Researcher: The target is an archaeal mannose-6-phosphate isomerase, possibly a single domain of it, and the binder is a nanobody. Both chains are numbered sequentially, with no antibody numbering scheme.

Target sequence: MISIFDLKEKMNEVKGKHCSPIDIALVNDQVVRMSYIDGEFHWHKHTDQDELFYILKGKLVIQLKNQQDLTLSEGQIAVIPKGLEHCPKSVEPTYVLLFEPLSLKTRGD

Starting nanobody: QVQLVETGGGLVQPGGSLRLSCTASGFSIITKSMTWYRQAPGKQRELVAVILSTLNQKNYTDSVRGRFTISRDNTKNMVYLQMNSLKPEDTAVYYCNVLHDDSWGQGTQVTVSS

The predicted pose of the binder on its target:
């Protein structure tokens, strides 16, 4: 049976748990995760992995090394390419879906 | 305090089986997605298997699919890797870890040799 995952239920699961993501579903060698962001993460990079950010609710600023920051609003997607140093921060309580390889290390490499 | 300890490795003939165990202490695995990695001599550490906390969804690297099975026992705070139909290329040190974490234990050696 194909499982259906309700994102509203998952949003309730992560609410208030700053940068403590949950793993929702596997897609081949990648995972769909959800994170609640209310503040700033740390600067990091993923040497060999791209990472997709999708804003479910709120607004996220992705600070980029040597580039202009990205500001993502509800419904917007960005892919942070491998090797690019970045630091996500929220301007308000924000819910983000992440799509990323299983080999990715959350804190960076 | 926080520890993952791998056991169950050993020497086995091709076609044989081993069951690896990973005991977690200092934290509960119930909300964690867990992995097995392996590292053969002179090679990079590679993901072997993953089990998500959500519905125990599982995936495997292609070279072990159909031969290896990852499982967990949340009440014992343990993760397992059942390894069947072993081949010489499965020879490696095997590590368990929390998905996306960068802290590694000593691992357990698996050697498949006639």
């Amino acid at each position: 049976m194909i499982s259906i995952f309700d994102l509203k239920e998952k949003m309730n699961e992560v609410k208030g748990k700053h940068c403590s993501p949950i793993d929702i579903a596997l897609v081949n060698d990648q995972v769909v995760r959800m994170s609640y962001i209310d503040g700033e993460f740390h600067w990091h990079k993923h040497t060999d992995q791209d990472e997709l950010f999708y804003i479910l609710k709120g607004k996220l600023v992705i600070q980029l090394k040597n580039q202009q920051d990205l500001t993502l609003s509800e419904g917007q997607i960005a892919v942070i390419p491998k090797g690019l140093e970045h630091c996500p921060k929220s301007v308000e309580p924000t819910y983000v879906l992440l799509f990323e390889p299983l080999s990715l290390k959350t804190r960076g490499d | 305090q926080v520890q993952l300890v791998e056991t169950g490795g050993g020497l086995v003939q091709p076609g044989g089986s081993l069951r690896l165990s990973c005991t977690a202490s200092g934290f509960s695995i119930i909300t964690k997605s867990m992995t097995w990695y392996r590292q053969a001599p002179g090679k990079q550490r590679e993901l072997v298997a993953v089990i998500l906390s959500t519905l125990n969804q599982k995936n495997y690297t292609d070279s072990v699919r159909g031969r290896f099975t990852i499982s967990r026992d949340n009440t014992k705070n343990m993760v397992y890797l059942q390894m069947n139909s072993l081949k010489p290329e499965d020879t490696a040190v095997y590590y368990c870890n929390v998905l996306h974490d960068d802290s590694w234990g000593q691992g357990t050696q698996v050697t498949v040799s006639s």

What is the site like?

Modeller: It spans strand and loop residues. A target strand, D23 to L26, and the nearby F5 and N28 meet the binder's CDR2, while CDR1 reaches D23. CDR3 faces the target's R33 and its C-terminal stretch, E100 to T106. All structures and outcomes here are computational predictions, judged at the interface, and none is measured.

Researcher: Each design is made from the best so far, the incumbent, and compared with it. What does T to I at position 54 do?

Modeller: It ranks far worse, and the complex cannot be modelled reliably. The binder's T54, in CDR2, lies against the target's F5 and hydrogen bonds to the backbone of D23. Isoleucine is similarly branched but larger and has no hydroxyl, so this spot may need a small polar side chain.

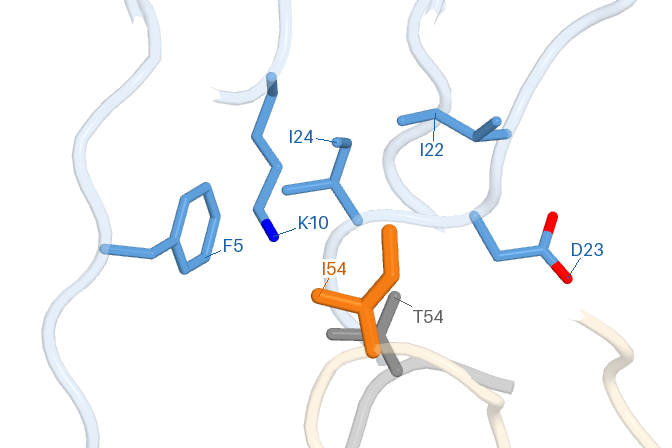
T to I at binder position 54 near the target's F5, D23 and I24, with the old side chain gray, the new one orange and target residues blue. Dashes in these pictures mark polar contacts in a single prediction; the text counts only contacts that most of the models share.

Researcher: What about L to I at position 55, together with N to G at position 59?

Modeller: Predicted affinity is far lower, with no trustworthy placement of the nanobody. In the incumbent, L55 touches the target's F5, and N59 hydrogen bonds to the backbone of its N28. Glycine removes that side chain and may loosen CDR2, while isoleucine shifts the branching toward the backbone. Either could be responsible.

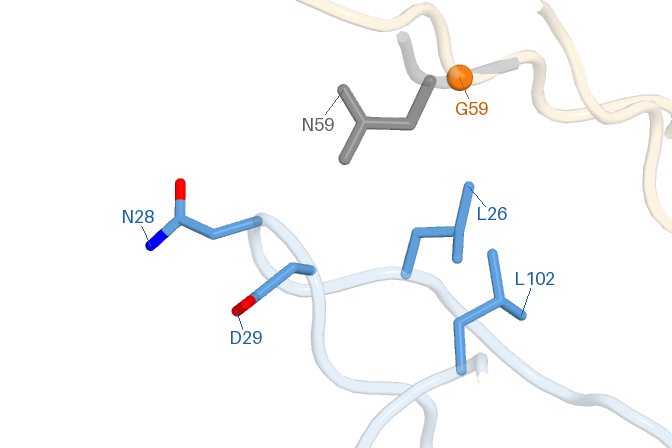
N to G at binder position 59, with the target's L26, N28, D29 and L102.

Researcher: And S to H at position 33, with L to N at position 52?

Modeller: This pair also ranks far worse and leaves the binding geometry uncertain. The binder's S33, in CDR1, hydrogen bonds to the target's D23, and L52 nestles among the target's D23, A25, L26 and V31. Histidine may crowd the aspartate, and asparagine brings an amide to a mostly nonpolar patch, but their effects cannot be separated.

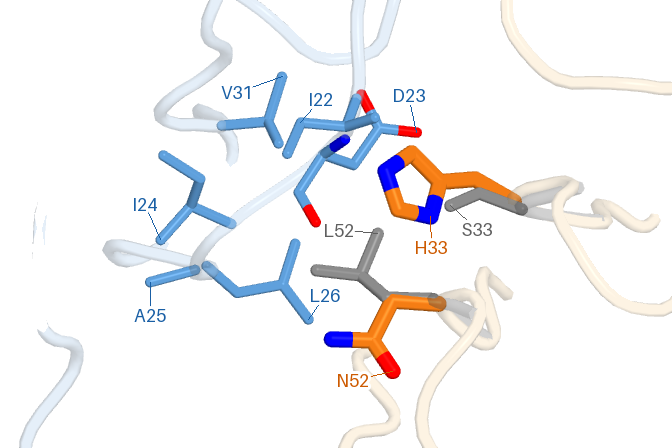
S to H at binder position 33 and L to N at position 52, laid onto the incumbent's pose beside the target's D23 to L26 and V31.

Researcher: How does N to Y at position 59 fare?

Modeller: It is predicted to stabilize the complex and becomes the incumbent. The asparagine's hydrogen bond to the target's N28 backbone gives way to a ring resting against N28, D29 and L102. The binder's V50 loses touch with the target's L26, but the broad aromatic surface apparently outweighs both losses.

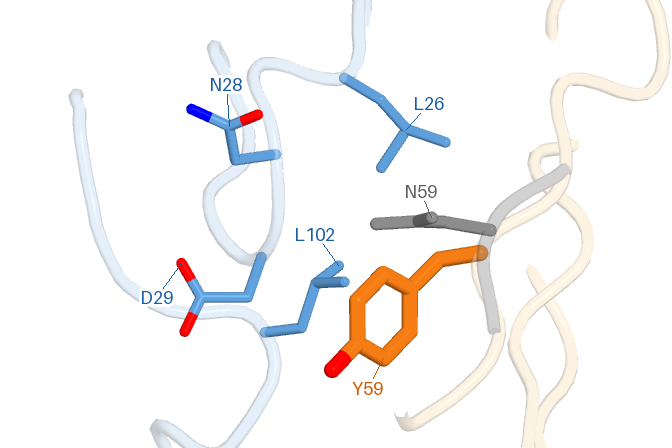
N to Y at binder position 59, among the target's L26, N28, D29 and L102.

Researcher: What happens with V to W at position 50?

Modeller: Predicted affinity is far lower, and no dependable arrangement emerges. The binder's V50, at the start of CDR2, sits against the target's L102. Tryptophan is hydrophobic too, but its rigid double ring probably needs more room than the interface offers.

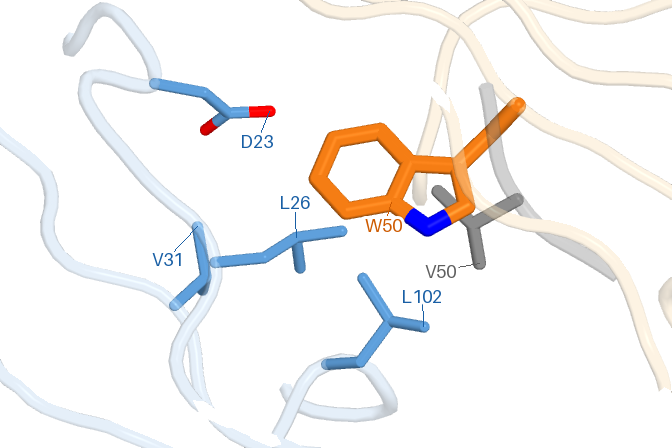
V to W at binder position 50, near the target's D23, L26, V31 and L102.

Researcher: Take L to R at position 55 and H to Q at position 100.

Modeller: The design ranks better, and both substitutions are carried forward. R55 touches the target's F5, as leucine did. In CDR3, H100 contacted the target's R33, E100, L102 and L104 and bonded to the backbone of that C-terminal stretch. Q100 concentrates on K105 and T106, lying along the lysine, bonding to it through its own backbone, and hydrogen bonding to both the side chain and backbone of T106.

Elsewhere, the binder's D102 gains a salt bridge with K105 and Q57 reaches F5, while L47 and L99 ease off the target's L102 and L52 off V31. This comparison alone cannot credit either substitution.

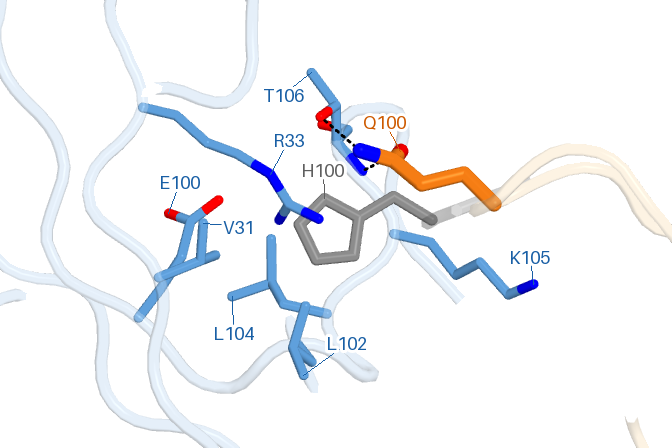
H to Q at binder position 100, with the target's R33, L102, L104, K105 and T106.

Researcher: What does Q to M at position 100 do?

Modeller: It is predicted to destabilize the complex. Methionine still lies against the target's K105 and also touches R33, but the hydrogen bonds to K105 and T106 disappear. Since the two side chains are similar in length, glutamine's amide seems to be what matters.

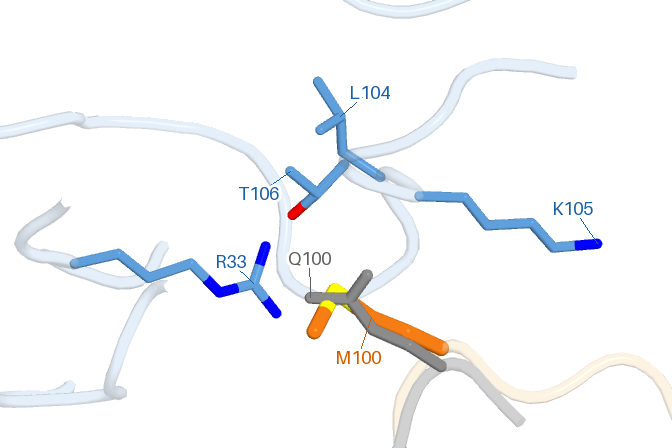
Q to M at binder position 100, beside the target's R33, K105 and T106.

Researcher: And L to T at position 99?

Modeller: That ranks worse. The binder's L99, in CDR3, only grazes the target's D23, R33 and L102, and threonine just brushes R33. The binder's L52 also loses contact with A25. Leucine may usefully fill space, though such faint contacts explain little.

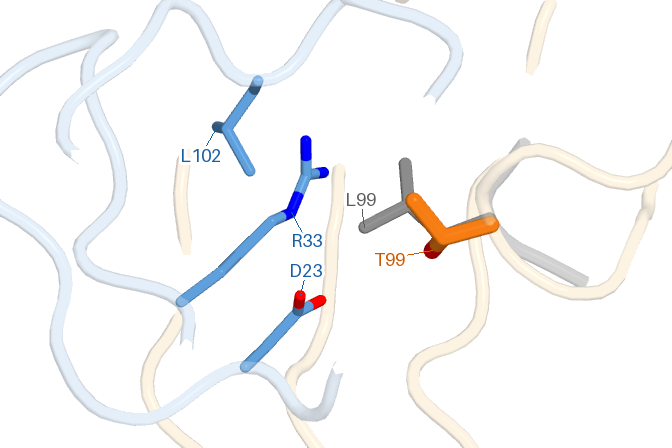
L to T at binder position 99, near the target's D23, R33 and L102.

Researcher: How about S to D at position 33?

Modeller: Predicted affinity is lower. Serine's hydrogen bond to the target's D23 is replaced by a close approach between two negative charges, and the binder's L52 slips off A25. Repulsion in place of a hydrogen bond is the likely cause.

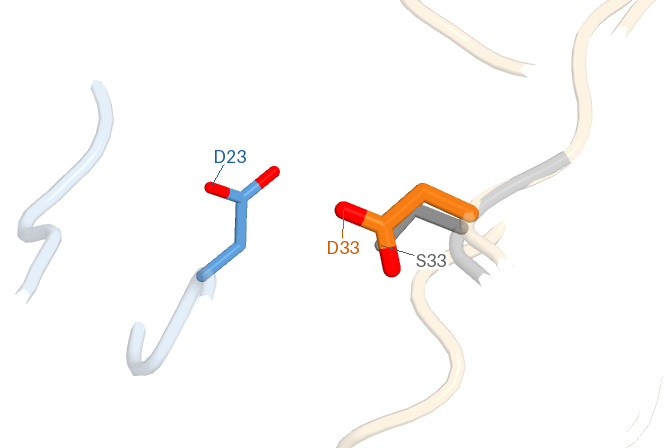
S to D at binder position 33, facing the target's D23.

Researcher: What comes of V to M at position 50?

Modeller: It is predicted to destabilize the complex greatly. Methionine keeps valine's contact with the target's L102 and adds L26, so the contacts do not explain the drop. Taken with tryptophan, it suggests that this position has little room for a larger side chain, even a flexible one.

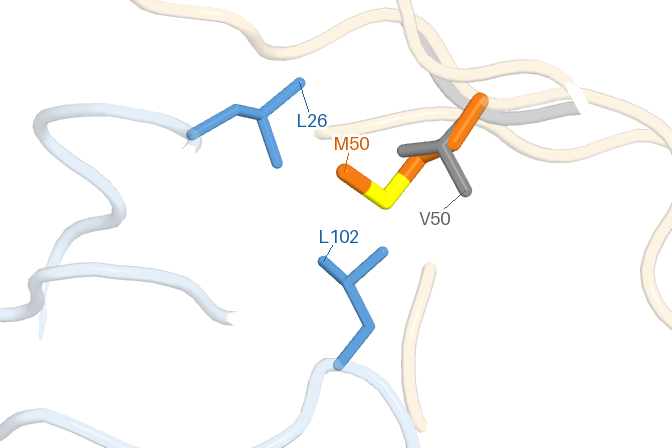
V to M at binder position 50, by the target's L26 and L102.

Researcher: And R to N at position 55?

Modeller: The design ranks worse. Asparagine touches the target's F5 just as arginine does, but the neighbouring binder residue T54 loses contact with I24. The shorter side chain may hold this part of CDR2 less snugly against the target.

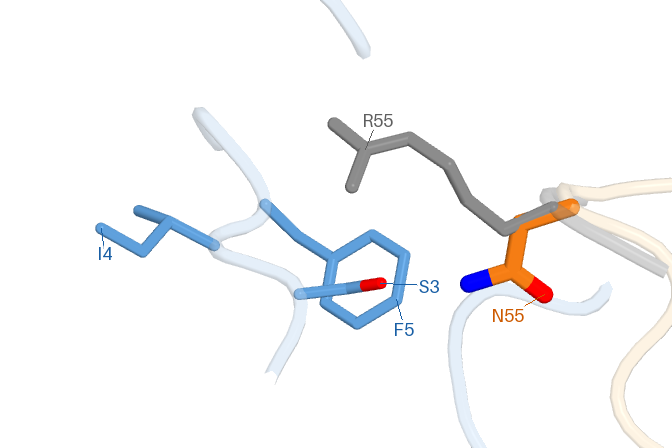
R to N at binder position 55, with the target's S3, I4 and F5.

Researcher: What about R to S at position 55?

Modeller: Predicted affinity is again lower. Serine still meets the target's F5, but the binder's T54 draws away from F5 and I24, and Q57 from F5. Both shorter replacements cost their neighbours contacts, which suggests that arginine's length, or perhaps its charge, helps seat the loop.

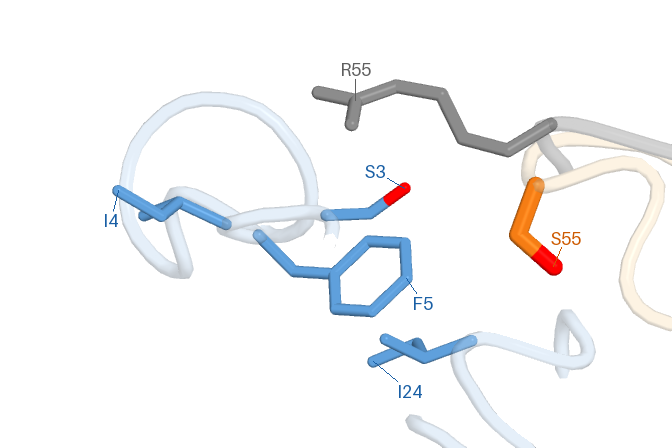
R to S at binder position 55, near the target's S3, I4, F5 and I24.

Researcher: What is the effect of K to F at position 58?

Modeller: It ranks better and takes over as the incumbent. Both side chains merely skim the target's L26, so direct contact does not account for the gain. Around them, the binder's T54 moves its hydrogen bond from the backbone of D23 to that of I24, while Q57 loses its own bond to I24. R55 trades its contact with F5 for a bond from its backbone to the target's S3, and L99 settles against L102. Phenylalanine may act indirectly, by adjusting how CDR2 sits.

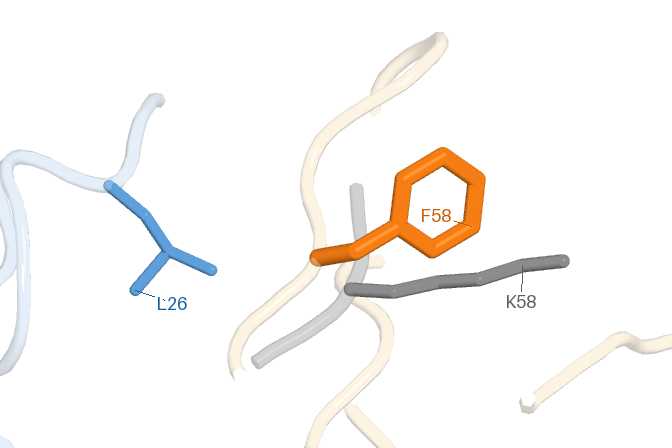
K to F at binder position 58, near the target's L26.

Researcher: What if Y goes back to N at position 59?

Modeller: The reversal is predicted to destabilize the complex. Asparagine restores the hydrogen bond to the target's N28 backbone but gives up the ring's contacts with N28, D29 and L102. The binder's V50 regains L26, T54 bonds to D23 again in place of I24, and R55 loses S3. Here too, aromatic coverage appears to be worth more than the hydrogen bond.

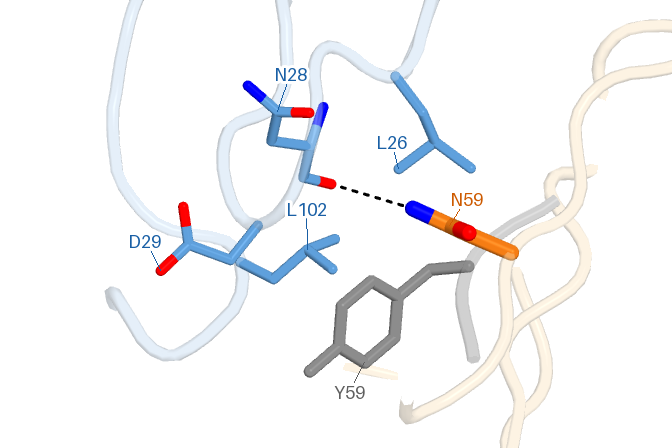
Y to N at binder position 59, with the target's L26, N28, D29 and L102.

Researcher: And Q back to H at position 100?

Modeller: Predicted affinity is far lower. Histidine returns to the target's R33, L102 and L104, bonding to the leucines' backbones, while glutamine's bonds to K105 and T106 vanish. The binder's Q57 regains its bond to I24 and D102 leans on K105, but T54 loses side-chain contact with I24 and R55 its bond to S3. This isolates position 100: in this background, glutamine is favored, probably for its hold on K105 and T106.

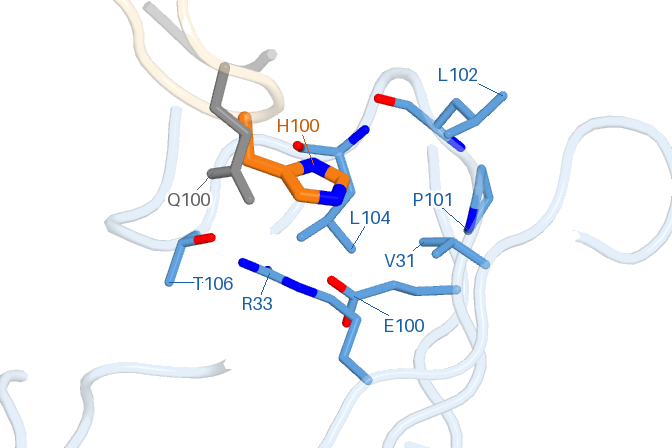
Q to H at binder position 100, among the target's R33, L102, L104 and T106.

Researcher: How does T to W at position 54 fare?

Modeller: It ranks far worse. Threonine tucks against the target's F5 and I24 and bonds to the I24 backbone, whereas tryptophan touches the helix residue K10 instead. The binder's V50 loses L102, R55 loses S3 and Q57 loses A25. Like isoleucine, tryptophan adds bulk and removes the hydroxyl, and either change could unseat the loop.

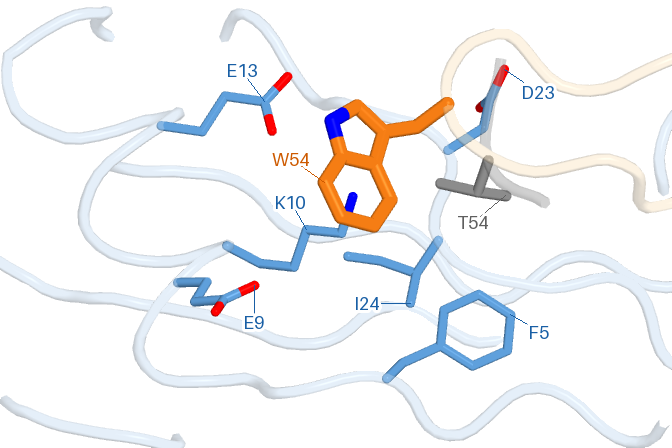
T to W at binder position 54, with the target's F5, K10, D23 and I24.

Researcher: Which design is best overall?

Modeller: The one combining L to R at position 55, K to F at 58, N to Y at 59 and H to Q at 100. It ranks far better than the start, and its interface is predicted with confidence.

Final sequence: QVQLVETGGGLVQPGGSLRLSCTASGFSIITKSMTWYRQAPGKQRELVAVILSTRNQFYYTDSVRGRFTISRDNTKNMVYLQMNSLKPEDTAVYYCNVLQDDSWGQGTQVTVSS

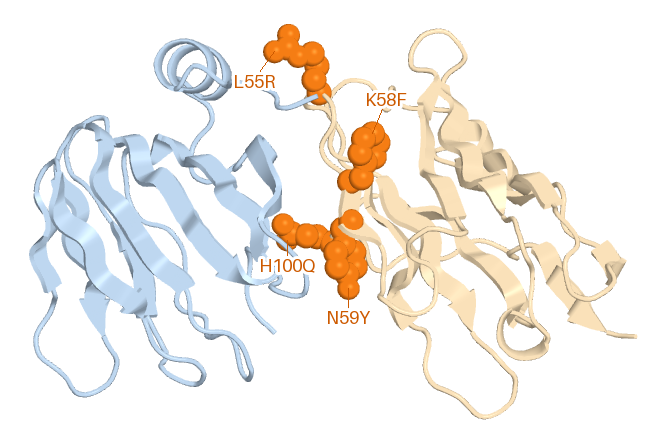
The whole final complex, with the target pale blue, the binder pale orange and side chains that differ from the start as orange spheres.

Researcher: What does this target want from a binder?

Modeller: The predictions favor a closely fitted CDR2, with compact V50 against the target's L102, small hydroxyl-bearing T54 at the I24 backbone, and aromatic Y59 across N28, D29 and L102. L52 and Q57 line the target's strand, though neither is varied alone. Arginine is preferred to shorter polar residues at binder position 55, and phenylalanine to lysine at 58, perhaps indirectly.

Beyond CDR2, they favor S33 as a neutral hydrogen-bond partner for the target's D23, leucine at binder position 99, and Q100 bonding to K105 and T106, with the binder's D102 pairing with K105. They disfavor extra bulk at 50 or 54, a negative charge at 33, and histidine or methionine at 100.